A binder for this site has to cover exposed hydrophobic side chains while accommodating the charged and polar groups around them. The target, a helix-turn-helix domain-containing protein, presents that mixture across its helices and a neighbouring loop.

Target sequence: MNAALFTHSELLACEGLGLAPILMRKDEIINLKTAVHVTGRSEKTIRNWCKEFGIGVQPCPGAPLEISAPALEMVRHGDVAALELLREGKRNHPRVRRVFEHLGLP

The starting design is a 71-residue minibinder: SDLQESQEMLAMRQAAFAYYDRRAKELKNKDDPGDVKERARVKAVLKKLRIRIPKTKVEIKRLEAEIAANQ

Co-folded model of the target and the binder:
């Protein structure tokens, strides 16, 4: 059988580390094209980061990949502690705030 | 480059392993239901990283050899 028999969540669980998706505010979302542009990394690498670390989601079948800009920056710098604080919703933690301030996000 | 991107993935996986290994120690002997569930999740993450880190290292060695062979 083919990939059409698996839900989006099941595909992510099979491929990634099993981490909860990063919750995103509207002004934090970037698309794949923007993520490639700002990081200089291939689409394949960005998609692998999304699968591995849960920093991007496809909200429904056929929809574009939505990527957390602050989470992407944390992955780019290898800052797992900041990433997990963000995943836990601790947006006021100084380690998280410095990334948001760098990106010009509230 | 494929080599640079693989090196970055290795570094991120190694950082993740260090973080979750420390989390596992912090959650040791915690008996609250939420802590027990989180400890199981952390253990599953570490299990995956123990497989993926050596595979990433092998891929990096392959890419390095390919580059050397072409020079």
């Amino acid at each position: 059988m083919n990939a059409a028999l698996f839900t989006h969540s099941e595909l992510l669980a099979c491929e990634g580390l099993g981490l909860a998706p990063i919750l995103m505010r509207k002004d934090e979302i970037i698309n794949l094209k923007t993520a490639v542009h700002v990081t200089g990394r291939s689409e394949k690498t960005i998609r692998n980061w999304c699968k591995e670390f849960g920093i991007g989601v496809q909200p429904c079948p056929g929809a574009p990949l939505e990527i957390s800009a602050p989470a992407l920056e944390m992955v780019r710098h290898g800052d797992v502690a900041a990433l997990e604080l963000l995943r836990e919703g601790k947006r006021n933690h100084p380690r998280v705030r410095r990334v948001f301030e760098h990106l010009g996000l509230p | 480059s494929d080599l640079q991107e693989s090196q970055e993935m290795l570094a991120m996986r190694q950082a993740a392993f260090a973080y979750y290994d420390r989390r596992a120690k912090e959650l040791k002997n915690k008996d609250d239901p939420g802590d027990v569930k989180e400890r199981a999740r952390v253990k599953a993450v570490l299990k995956k990283l123990r497989i993926r880190i050596p595979k990433t290292k092998v891929e990096i060695k392959r890419l390095e050899a390919e580059i050397a062979a072409n020079q």

None of these binders has been made or tested; all structures and outcomes are computed.

The binder's first helix runs from target R41 and T45, across F53, V75 and V80, to E84. Its second helix meets the target loop around L17. Each variant mutates the reference, meaning the best binder design so far.

## Variant 1: L49→V

The binding outlook for L49→V is likely neutral. On the binder's second helix, leucine rests against target L17, and the shorter valine does too. Either aliphatic side chain seems sufficient, and the reference keeps leucine.

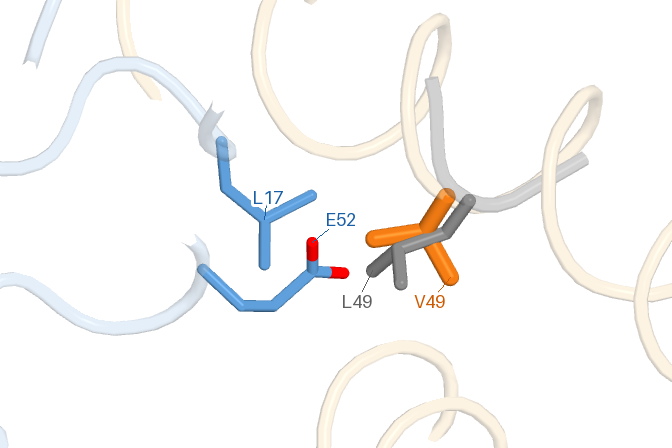
L49→V beside target L17 and E52, with the old side chain gray, the new one orange and target residues blue. Throughout, dashed lines are the polar contacts of just the one model drawn; only those that persist from model to model count as bonds in the text.

## Variant 2: R52→M

My read on R52→M is no real difference in predicted affinity. This second-helix arginine hydrogen-bonds to the backbone of target E15 and G16, touches G16 and L17, and forms a salt bridge with E52. Methionine keeps only the L17 contact, suggesting that the polar links bring little net benefit. Arginine stays.

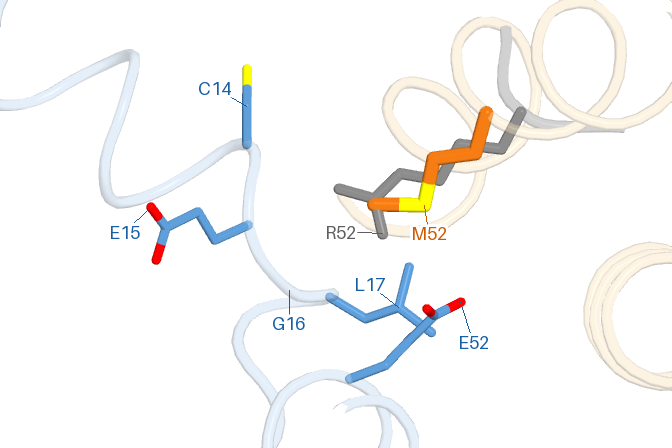
R52→M with the target's C14–L17 stretch and E52.

## Variant 3: A15→S

Given A15→S, the variant is expected to roughly equal the reference in binding. Alanine on the first helix only grazes target G78 and V80, as does serine. The added hydroxyl apparently finds no useful partner, and alanine remains.

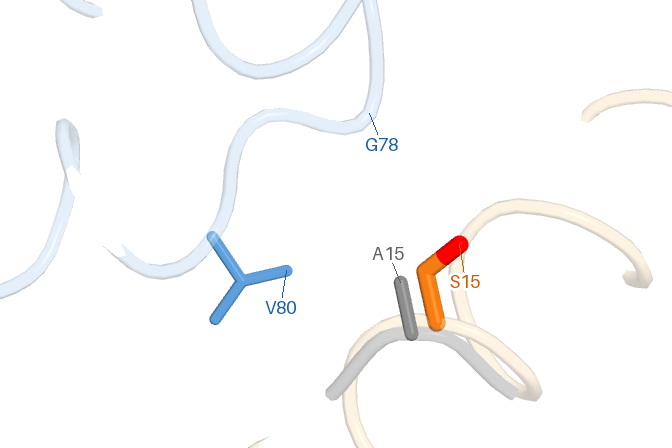
A15→S near target G78 and V80.

## Variant 4: Y20→V

Built from the reference, the Y20→V variant is predicted to be the weaker binder. Tyrosine on the first helix lies against target E84 and hydrogen-bonds to it. Valine, probably too short, makes no lasting target contact, and binder R52 also loses its hydrogen bond to target G16. The mutation is dropped.

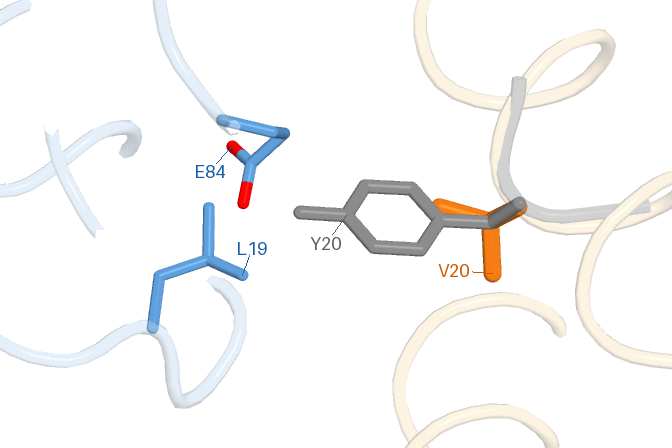
Y20→V with target L19 and E84.

## Variant 5: V45→I

From what the model says, V45→I likely has little effect on binding. Valine on the second helix touches target L17, and isoleucine's extra carbon lets it reach L19 as well. The wider hydrophobic contact brings no evident gain, so valine stays.

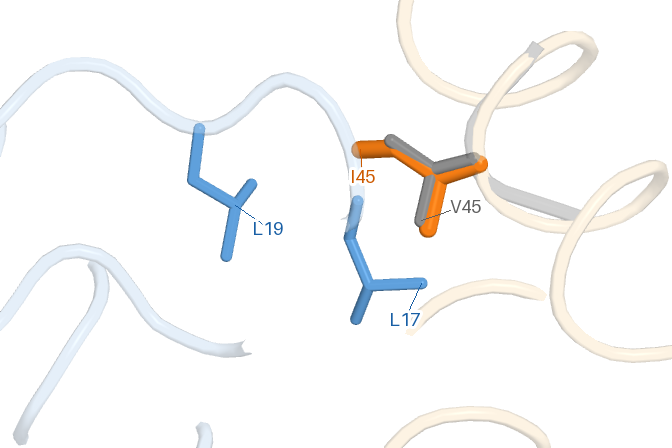
V45→I beside target L17 and L19.

## Variant 6: R52→W

For this binder, R52→W is predicted to hinder binding. Arginine's contacts with the target loop and E52 disappear, and tryptophan forms no stable replacement. Since flexible methionine is tolerated, the bulky, rigid ring is a likelier cause than the lost charge. The reference is unchanged.

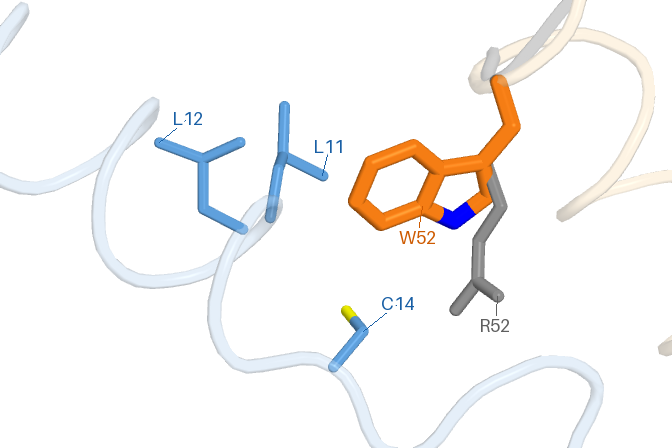
R52→W near target L11, L12 and C14, with the old binder overlaid on the new pose.

## Variant 7: Y20→F

For Y20→F, the computed binding outlook is positive. Removing tyrosine's hydroxyl gives up the hydrogen bond to target E84, but the ring still lies against that residue. Perhaps the bond does not repay the cost of drawing the hydroxyl out of water. This variant becomes the reference.

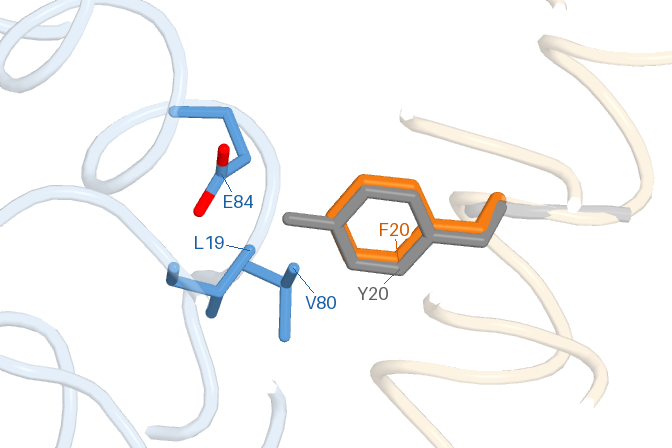
Y20→F with target L19, V80 and E84.

## Variant 8: D2→S

I read D2→S as a gain in predicted affinity. Neither residue, at the start of the first helix, holds a contact with the target. Elsewhere, binder E5 now touches target K44, binder E8 takes over the hydrogen bond to target T45 from E5, and binder A16 meets target F53. The helix may settle differently, though no direct contact explains the gain. S2 joins F20 in the reference.

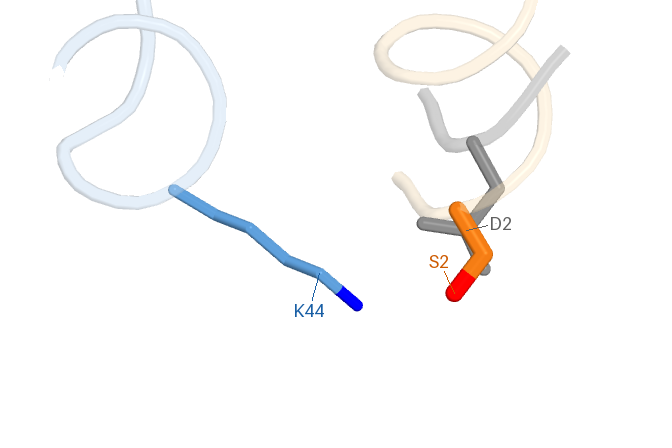
D2→S shown with target K44.

## Variant 9: L49→H

With L49→H, expected binding falls far short of the reference. Histidine touches target L17 just as leucine does, but brings polar nitrogens to a hydrophobic neighbour that cannot satisfy them. That mismatch is a plausible cause, although first-helix contacts also shift. Leucine is retained.

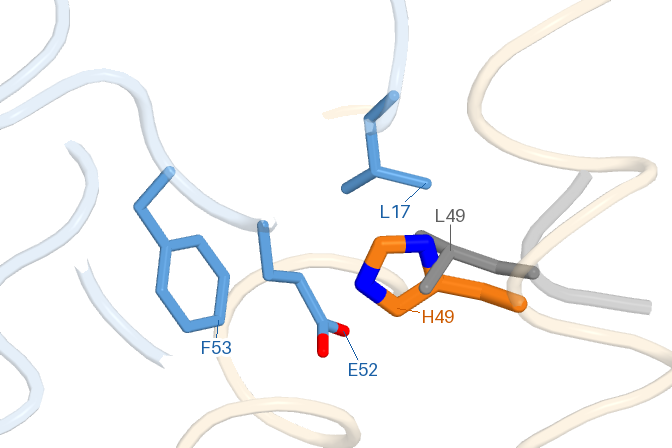
L49→H among target L17, E52 and F53.

## Variant 10: F20→V

The F20→V variant is modelled as a much weaker binder than the reference. Valine loses the ring's contact with target E84, and binder A16 parts from target F53. As before, a small branched side chain seems unable to span this gap. F20 stays.

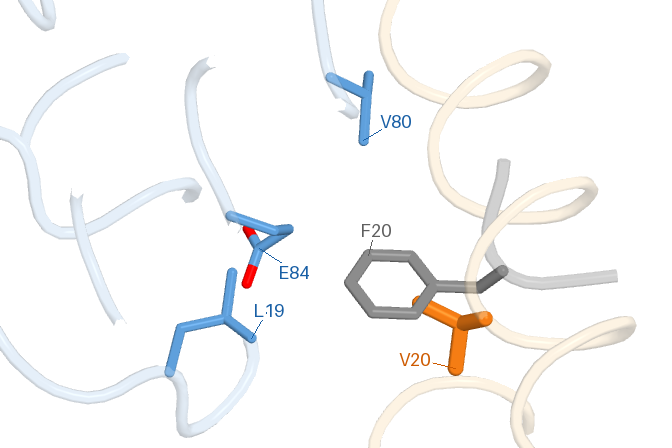
F20→V with target L19, V80 and E84.

## Variant 11: F20→H

According to the model, F20→H likely diminishes binding. Histidine preserves the contact with target E84, so merely reaching that residue is not enough. Its smaller, more polar ring probably offers a poorer packing surface, and phenylalanine is kept.

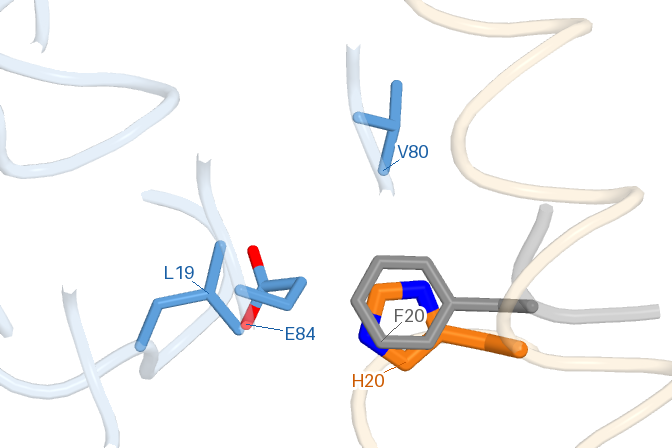
F20→H near target L19, V80 and E84.

## Variant 12: R41→A

In this binder, R41→A is expected to hurt binding. The binder's R41, on the second helix, forms a salt bridge with target E84 while sitting near the like-charged target R87. Alanine removes both interactions, and the result suggests that the attraction outweighs the repulsion. Arginine remains.

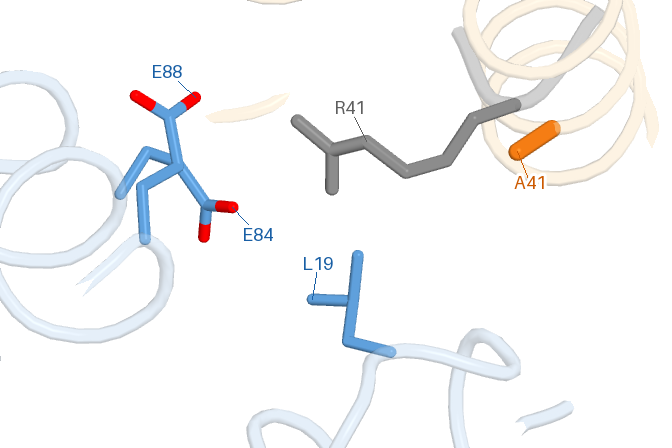
Binder R41→A with target L19, E84 and E88.

## Variant 13: L49→F

The predicted outlook for L49→F is weaker binding. Phenylalanine leans on target E52 and F53 instead of L17, and binder V45 and R52 lose touch with L17 too. The larger ring appears to disturb the second helix's fit against the loop, so leucine stays.

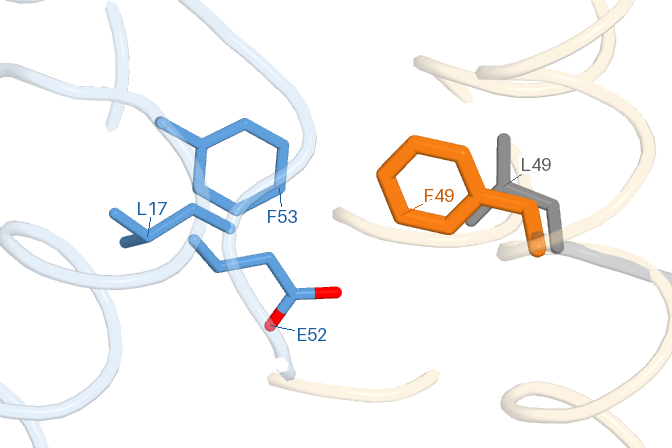
L49→F among target L17, E52 and F53.

## Variant 14: R52→H

My read on R52→H is that modelled affinity hardly changes. Histidine hydrogen-bonds to the backbone of target L12 and E15 and touches A13, giving up arginine's contacts with G16 and L17. A hydrogen bond to target E52 replaces the salt bridge. The trade looks about even, and the reference keeps arginine.

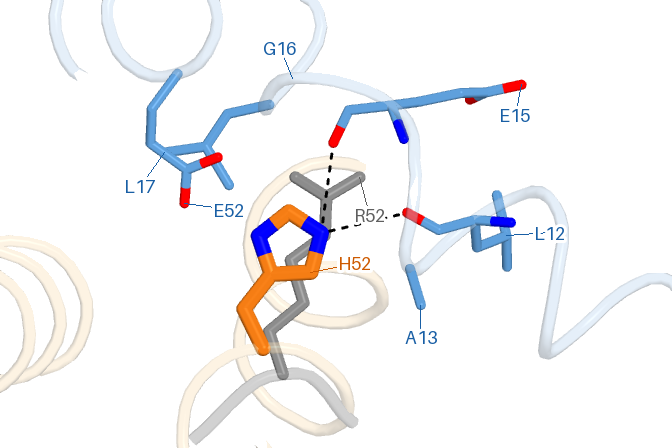
R52→H with target L12, A13, E15–L17 and E52.

## Variant 15: F20→L

Given F20→L, the variant is expected to bind far more weakly than the reference. Leucine loses the contact with target E84 and finds no consistent alternative. Hydrophobicity alone seems insufficient here without the reach and flat face of a ring. F20 is retained.

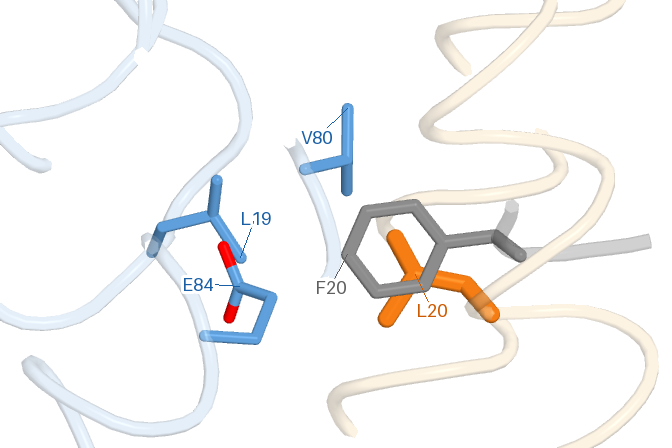
F20→L beside target L19, V80 and E84.

## Variant 16: E5→H

Made from the reference, the E5→H variant is predicted to be the stronger binder. Glutamate, early in the first helix, hydrogen-bonds to target S42 and touches K44. Histidine gives up S42 but nestles against K44, T45 and N48, hydrogen-bonding to the last two. A ring that can both pack and hydrogen-bond plausibly suits this polar helix face. Among other shifts, binder M9 gains contact with target W49, and binder M12 with target V80. H5 is carried forward.

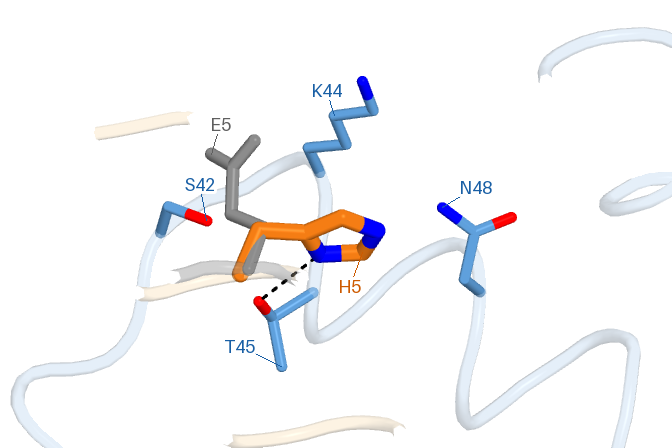
E5→H with target S42, K44, T45 and N48.

## What this target wants

The best design overall combines D2→S, E5→H and Y20→F: SSLQHSQEMLAMRQAAFAYFDRRAKELKNKDDPGDVKERARVKAVLKKLRIRIPKTKVEIKRLEAEIAANQ

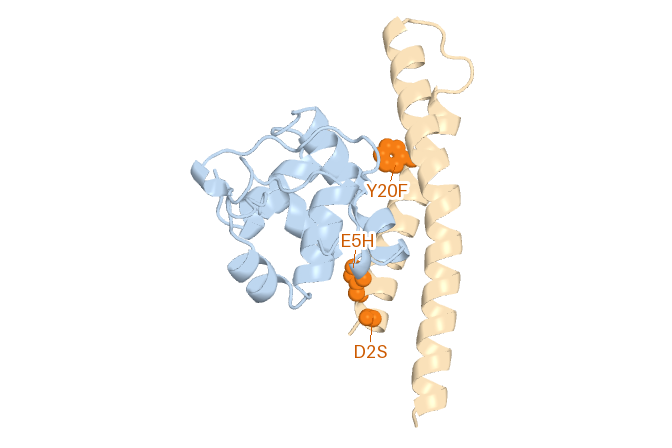
The final complex, with the target pale blue, the binder pale orange and side chains that differ from the start as orange spheres.

This design is predicted to bind far better than the start, with a confidently modelled interface.

On the binder's first helix, the predictions favor histidine at position 5 against target T45 and N48, and phenylalanine at 20 against target E84. Tyrosine and histidine do less well at 20, and valine and leucine much less well. Serine is preferred to aspartate at 2, for unclear reasons. Binder M9, M12 and Y19 cover the surface around target W49, F53 and V80, while binder E8 and R13 pair with target R41 and E52, though no variant probes those five positions.

On the second helix, the predictions favor keeping arginine at 41 and aliphatic side chains facing target L17: valine or isoleucine at 45, and leucine or valine at 49. Binder position 52 is more forgiving, accepting arginine, methionine or histidine. The side chains to avoid beside this loop are histidine or phenylalanine at 49 and tryptophan at 52.